How does a small protein grip a surface that mixes oily and charged groups? Our target, a DUF4352 domain-containing protein from Lentzea, poses exactly that problem. Methionines, prolines and leucines lie exposed across its helices, strands and loops, close to a tyrosine, a lysine and an aspartate. A binder has to cover the nonpolar groups while offering partners to any polar groups it shields from water.

Here is the target sequence, which may be one domain of the protein: MGYSAEVTLNSVTTATKGGPPIDIKPESGTFVILEITYVGKKGKYPVNPMYWHLITPDGKDIDQIKGNAMLASPADDLEAGDVEAGKTLKGRVALDAKLDPGTKIVVTDVLDKPIGEWVL

Our starting binder is a nanobody of 118 residues: EVQLQASGGGLVQPGGSLRLSCAASGILTGFIEMSWYRQAPGKQREVVATILSDGRTAYQDSVEGRFTISRDMAKNTVYLQMNSLKPEDTAVYFCNAFVKRVIYELYWGQGTQVTVSS

Predicted complex (target, then binder):
Amino acid sequence: MGYSAEVTLNSVTTATKGGPPIDIKPESGTFVILEITYVGKKGKYPVNPMYWHLITPDGKDIDQIKGNAMLASPADDLEAGDVEAGKTLKGRVALDAKLDPGTKIVVTDVLDKPIGEWVL
Amino acid sequence: EVQLQASGGGLVQPGGSLRLSCAASGILTGFIEMSWYRQAPGKQREVVATILSDGRTAYQDSVEGRFTISRDMAKNTVYLQMNSLKPEDTAVYFCNAFVKRVIYELYWGQGTQVTVSS
Repeated sequence: MGYSAEVTLNSVTTATKGGPPIDIKPESGTFVILEITYVGKKGKYPVNPMYWHLITPDGKDIDQIKGNAMLASPADDLEAGDVEAGKTLKGRVALDAKLDPGTKIVVTDVLDKPIGEWVL
Repeated sequence: EVQLQASGGGLVQPGGSLRLSCAASGILTGFIEMSWYRQAPGKQREVVATILSDGRTAYQDSVEGRFTISRDMAKNTVYLQMNSLKPEDTAVYFCNAFVKRVIYELYWGQGTQVTVSS
């Protein structure tokens, strides 16, 4: 396809509640907060918070559908859309999961193919 | 509450064609993307084709050139035209829709069986 981008996981932090106004609590006890940067290289690159996954050390795949992650949308959350060539898009993704040693973060393309992986 | 209804599956000979439909029961305001998935017996579910809100499409390598995903906005329906079908395409096919209303929402349709055999 006629698009490409570079994707970076800048940091991973945790929170015990979501952002205002609701301050929802995670079902797992922890929101894992991903700080993400996309740099567009060619065309319009599809961006979607649902492409971001947390894989537990025992292999469980956690995305934004699980738990209260979708309700924890903080300010500056990553919105579905595109990053154009020459542009930079930054945002946050919250996942309702525990952050244990050996946890992996995986980002996929529109076909659910892994395009980036970070072992925490 | 939106419901997705997948249909159009059936039994077809190798080289044949089928057209799957995924009809939404309500308006998909905030539409972001819709995808077709398939799951063969004993295998993991996989994405076959995706269509984005602006009409861009993407296809799994094994079906590119044979399958075409399209959207009819007036009928609130997404189609998967499957040509040159092979026994390896035998699976239950599912559709989903990803939207943003107040929050992000993901809807799944019930599966429709596609069987390619002589």

Every structure here is computed, and every change in binding is a model's judgment of the interface, so nothing has been measured. Numbering runs sequentially along each chain, without an antibody numbering scheme.

At the outset, the nanobody's CDR1 loop reaches the target's Y51 and A80. CDR2 meets K44, P46, D82, V110 and L111, while CDR3 lies across the region around M50, I65 and M70. At each step we mutate the best design so far, which I'll call the template, and compare the result with it.

## Step 1: positions 58, 59 and 106

We begin with A58L/Y59D/L106N, and predicted binding is essentially unchanged. In CDR2, the larger leucine at 58 extends beyond the target's L111 to Y3 and V110. Position 59 only grazes L111 either way, and CDR3's position 106 still rests on the target's I65. Elsewhere, the binder's Q60 gains a hydrogen bond to the L111 backbone, but its T50 trades a hydrogen bond to V110 for packing, and its I103 leaves L71. Gains and losses may simply cancel. We keep the starting design.

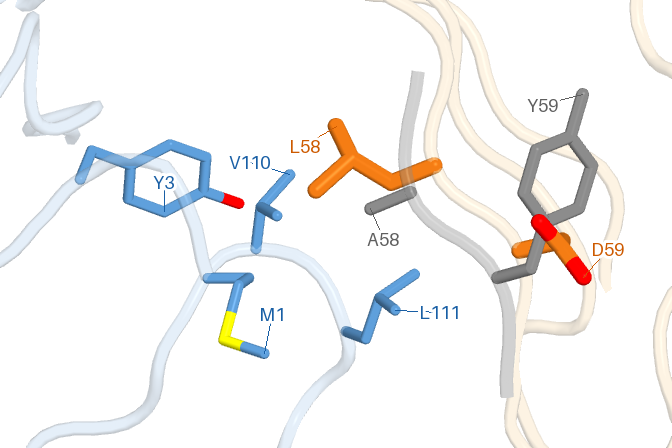
A58L and Y59D near the target's Y3, V110 and L111, with old side chains in gray, new ones in orange and target residues in blue. In every panel, a dashed line is a polar contact in that particular model; some don't hold up in repeat predictions, and the text doesn't count them.

## Step 2: three aromatic positions

Y59H/F98L/Y104W is predicted to strengthen binding. In CDR3, Y104 lay against the target's P49, M70 and A80 and hydrogen-bonded to the A80 backbone. Tryptophan gives up that bond and the P49 contact, but spreads over N48, M50, M70 and A80. The smaller L98 keeps M50 and releases N48, while H59 in CDR2 stays at the fringe of L111. The binder's L52 also picks up V110, although its D54 loses a salt bridge to K44.

A broad indole ring plausibly suits these flexible methionines, with L98 leaving it room, but we cannot divide the credit among the mutations. All three enter the template.

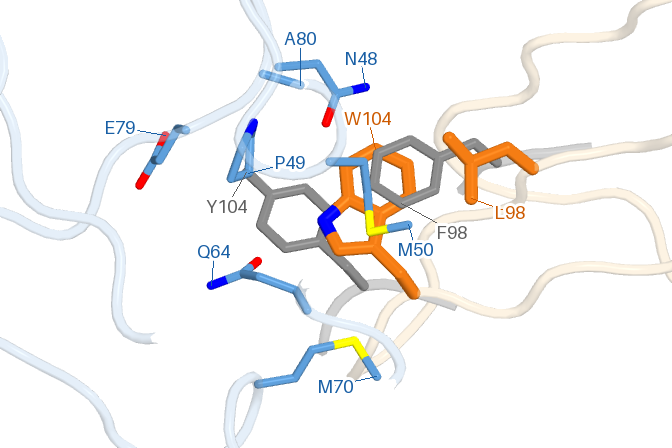
Y104W and F98L beside the target's N48, P49, M50, M70 and A80.

## Step 3: position 31 in CDR1

With F31I, the modelled interaction holds about level. The phenylalanine sat against the target's A80, whereas isoleucine finds no lasting partner. The binder's W104 gains a hydrogen bond to Q64, and its L52 slips off V110. The ring's contact with A80 therefore looks dispensable, or at least easy to compensate for. The template keeps F31.

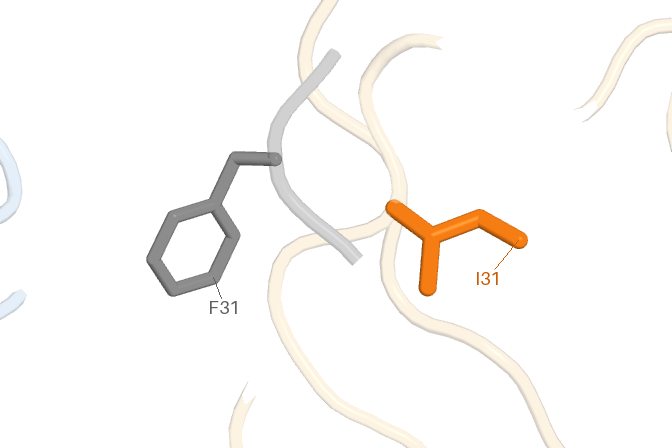
F31I, with the old binder laid onto the new pose and no target residue close enough to draw.

## Step 4: position 54 in CDR2

D54Y is predicted to weaken binding sharply. That is surprising, because D54 sits near the target's D82, like charge against like charge. Tyrosine removes this pairing, hydrogen-bonds to D82 and lies against it, and the binder even gains contacts with P46 and I65. The contacts do not explain the loss. Perhaps the acid helps to position the binder's nearby R56, but that is conjecture. D54 stays.

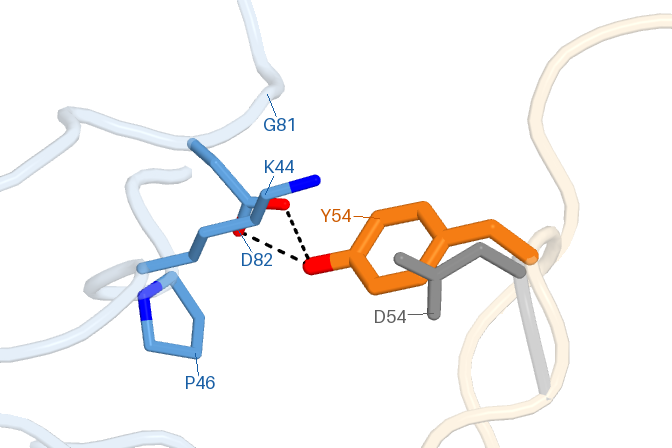
D54Y next to the target's K44, P46 and D82.

## Step 5: position 33 in CDR1

Now E33M, and the modelled interaction gets much weaker. The glutamate was hydrogen-bonded to the target's Y51; with methionine, the model cannot settle on a reliable arrangement of the complex. Methionine has similar reach, but is a poor substitute for a carboxylate as a partner for a tyrosine hydroxyl. Since this mutation comes alone, we can reasonably infer that the polar link helps to anchor the nanobody. We retain E33.

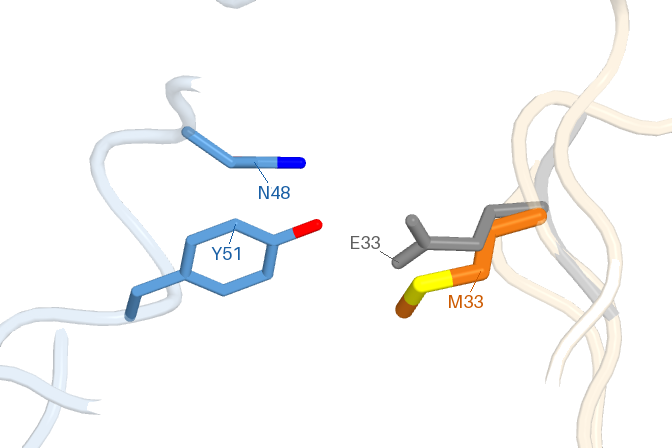
E33M near the target's N48 and Y51, with the variant laid onto the earlier design's pose.

## Step 6: position 103 in CDR3

Swapping one isomer for another, I103L, is predicted to boost binding. Both side chains lie against the target's M70, and the only new contact is elsewhere, where the binder's E33 now nestles against Y51. Leucine branches one carbon farther from the backbone, which may let it fit the methionine more comfortably, though the contacts alone cannot establish that. L103 joins the template.

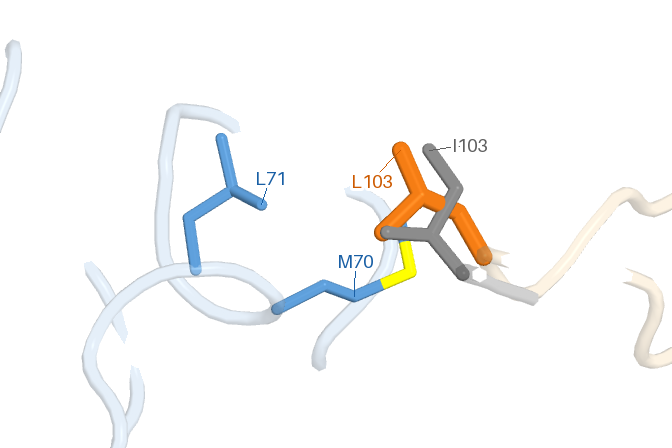
I103L beside the target's M70 and L71.

## Step 7: position 32 in CDR1

I32V makes no appreciable difference to predicted binding. In this template I32 has no consistent target contact, and valine merely brushes N48. A peripheral side chain can apparently spare a carbon. Notice that the binder's E33 loses its new packing on Y51 at no evident cost, so that contact is a doubtful explanation for the previous step. We stay with I32.

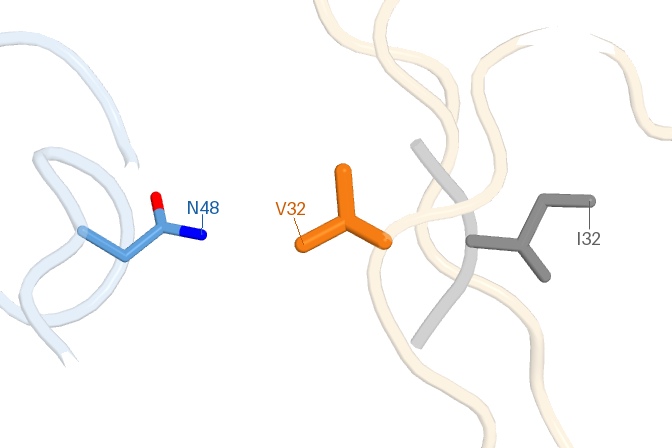
I32V near the target's N48.

## Step 8: position 52 in CDR2

For L52V, the prediction is greatly diminished binding. Leucine spans the target's P46 and V110, while the shorter valine loses P46 and hardly reaches V110. Here too we remove just one carbon, but this side chain bridges two nonpolar groups, and shortening it probably leaves a gap between them. The template keeps its leucine.

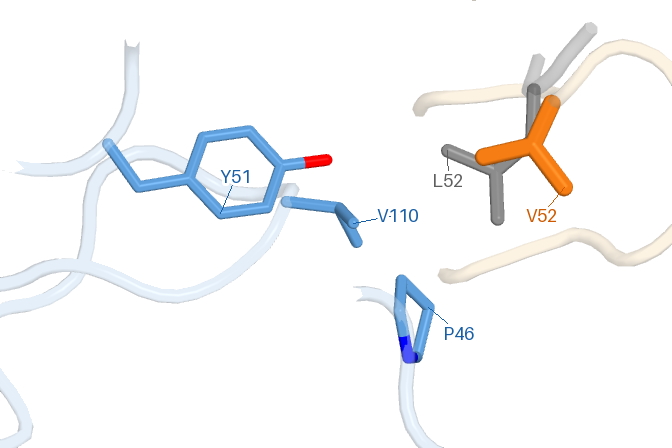
L52V among the target's P46, Y51 and V110.

## Step 9: one mutation in each CDR

E33D/R56Y/L103I is predicted to weaken binding severely, and no dependable pose emerges. In the template, E33 bonds to the target's Y51, L103 covers M70, and R56 in CDR2 both hydrogen-bonds to the K44 backbone and forms a salt bridge with D82. Aspartate shortens the reach toward Y51, tyrosine removes the positive charge, and isoleucine undoes step 6. Any of these could contribute, and we adopt none.

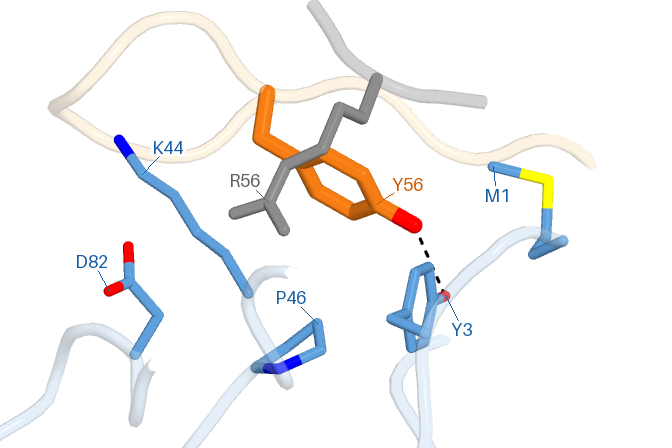
R56Y near the target's Y3, K44, P46 and D82.

## Step 10: position 57 in CDR2

With T57P, the modelled interaction gets stronger. Neither threonine nor proline makes a sustained contact with the target, so the contacts offer no explanation. Proline restricts the backbone, and it may steady the stretch between the binder's R56 and A58, both of which do touch the target. We carry P57 forward.

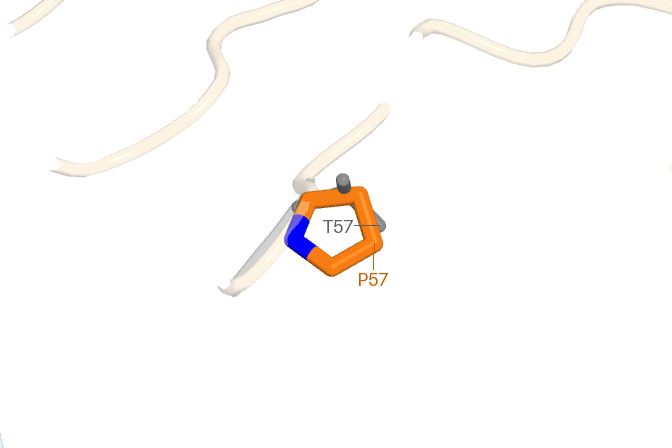
T57P, with no target residue near enough to be drawn.

## Step 11: position 56 in CDR2

R56Q is predicted to diminish binding substantially. Glutamine rests against the target's Y3, giving up both the hydrogen bond to the K44 backbone and the salt bridge with D82. In CDR3, contact with the target's I65 passes from W104 to L106. This time the arginine is changed alone, and the result suggests that being polar is insufficient: the site seems to need a long, positively charged hydrogen-bond donor. R56 remains.

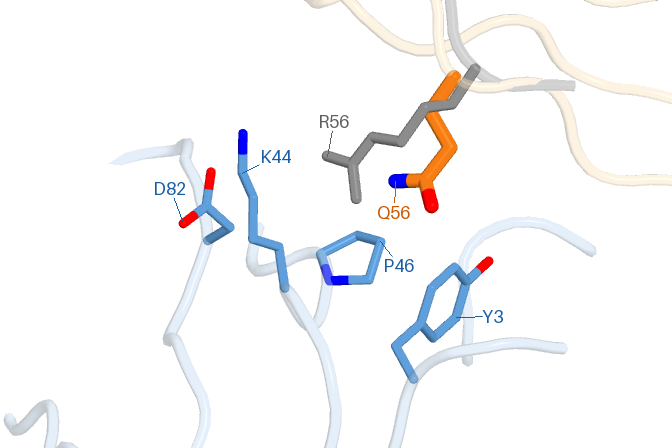
R56Q beside the target's Y3, K44, P46 and D82.

## Step 12: position 56 with CDR3

Under R56P/L98F/E105D/L106F, the modelled interaction becomes far weaker, and the complex can no longer be placed with confidence. Proline cannot supply arginine's links to the target's K44 and D82. The phenylalanines add bulk where L98 met M50 and L106 skimmed I65, and E105, also at the edge of I65, is shortened. Losing arginine might be enough to account for this, so we learn little about the CDR3 mutations. The template is unchanged.

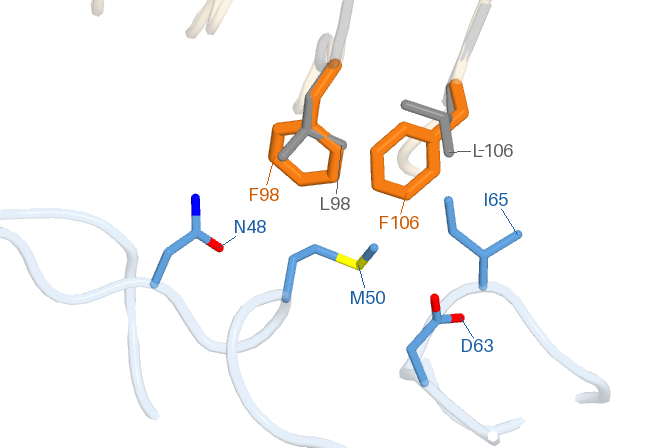
L98F and L106F near the target's N48, M50 and I65, with the variant laid onto the earlier design's pose.

## Step 13: two pairs of related side chains

L52M/D54E/L103I/W104Y is predicted to weaken binding by a wide margin. In CDR2, M52 still spans the target's P46 and V110, and E54 still faces D82. In CDR3, I103 remains on M70.

The conspicuous difference is at 104. By now tryptophan covers the target's N48, P49, M50, I65, M70 and A80; tyrosine keeps only P49 and A80, with its old backbone hydrogen bond restored. The binder also gains a salt bridge from K100 to E79, to no avail. The smaller footprint is a likely contributor, although the other mutations may share the blame. We keep the template.

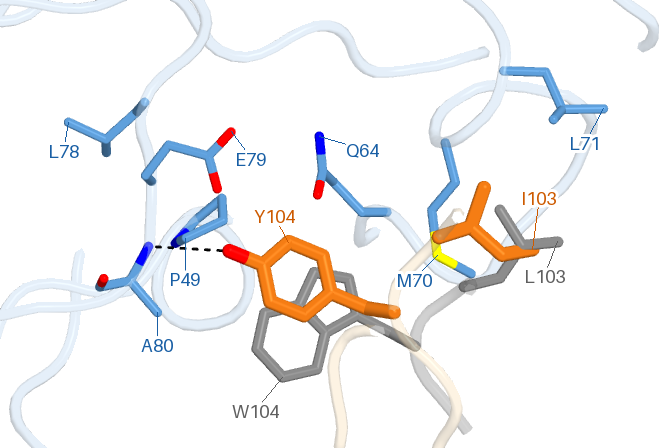
W104Y and L103I near the target's P49, M70, L71 and A80.

## Step 14: position 29 with CDR3

T29S/V99I/E105S/L106I is predicted to strengthen binding. Positions 29 in CDR1 and 99 in CDR3 have no stable target contact before or after, and 105 remains marginal to the target's I65. At 106, isoleucine sits firmly against I65 where leucine only skimmed it, and the binder's T50 adds packing on V110. Snugger nonpolar contact could explain the gain, but no mutation is isolated here. All four go into the template.

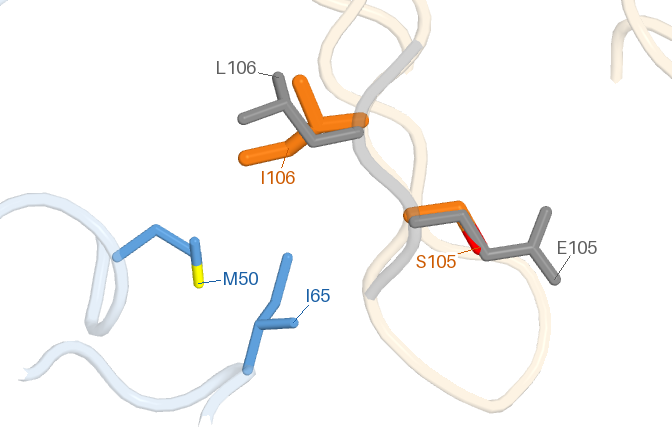
L106I and E105S by the target's M50 and I65.

## Step 15: position 33 with CDR3

With E33I/L103N/W104I/S105M, predicted binding falls steeply, leaving no trustworthy pose. Isoleucine at 33 cannot hydrogen-bond to the target's Y51. Asparagine replaces the leucine on M70 with a polar group, and isoleucine at 104 offers much less surface than tryptophan. Position 105 had only a glancing contact with I65. Several likely supports vanish together, so we cannot rank them, and we discard the variant.

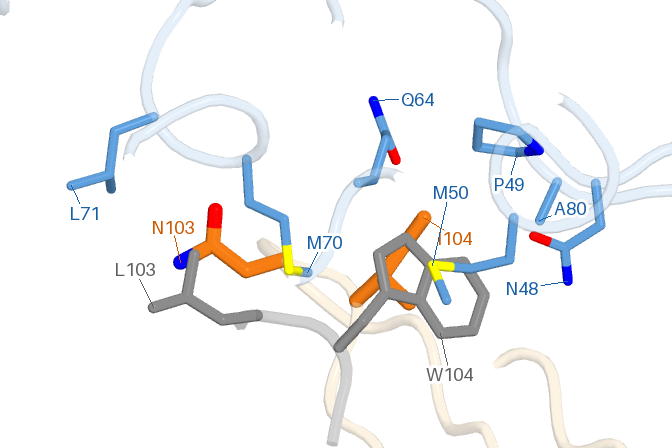
W104I and L103N among the target's N48, P49, M50, M70 and A80.

## Step 16: positions 33, 56, 58 and 103

E33L/R56N/A58S/L103V makes the modelled interaction much weaker, again without a convincing pose. Leucine cannot reproduce the hydrogen bond to the target's Y51, and asparagine lacks the charge and reach that served K44 and D82. Serine puts a hydroxyl where alanine met L111, and valine shortens the side chain on M70. The result agrees with the single mutations at 33 and 56, but says little about the other two. The template stands.

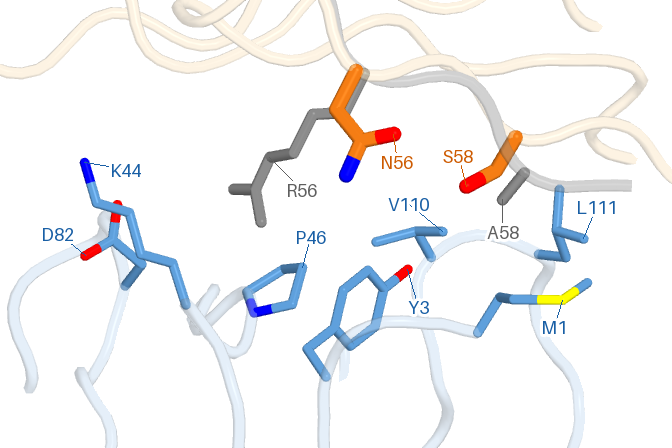
R56N and A58S near the target's K44, D82, V110 and L111.

## What this target asks for

The best design is the one from step 14, carrying T29S/T57P/Y59H/F98L/V99I/I103L/Y104W/E105S/L106I. It is predicted to bind far more strongly than the start, and its interface is modelled with confidence.

Its sequence is: EVQLQASGGGLVQPGGSLRLSCAASGILSGFIEMSWYRQAPGKQREVVATILSDGRPAHQDSVEGRFTISRDMAKNTVYLQMNSLKPEDTAVYFCNALIKRVLWSIYWGQGTQVTVSS

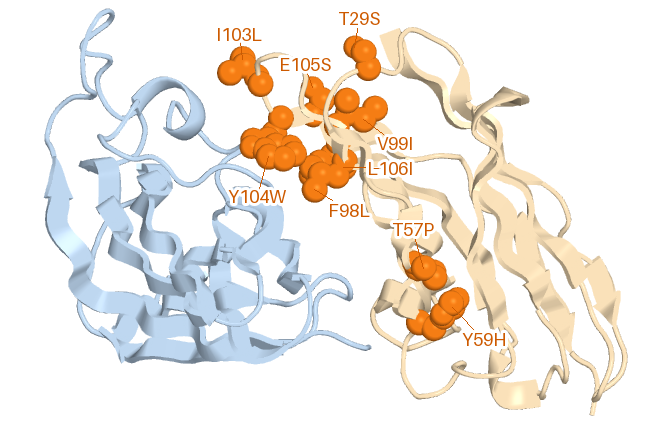
The whole final complex, with the target in pale blue, the binder in pale orange and side chains that differ from the start as orange spheres.

The predictions favor two polar anchors on the binder: glutamate at 33 for the target's Y51, and arginine at 56 for D82 and the K44 backbone. They also favor a nonpolar side chain at 52 with leucine's reach across P46 and V110, while the binder's V47, T50 and A58 complete the contact with V110 and L111.

In CDR3, the favored arrangement is a broad tryptophan at 104 over the target's methionines, surrounded by aliphatic residues: L98 on M50, L103 on M70 and I106 on I65. Of these, only L103 was tested alone. Proline at 57 helps in the model, apparently indirectly, and positions 31 and 32 tolerate the smaller nonpolar residues tried.

The predictions argue against removing either anchor, shortening L52, or putting tyrosine in place of D54, however awkward that acid looks beside the target's D82.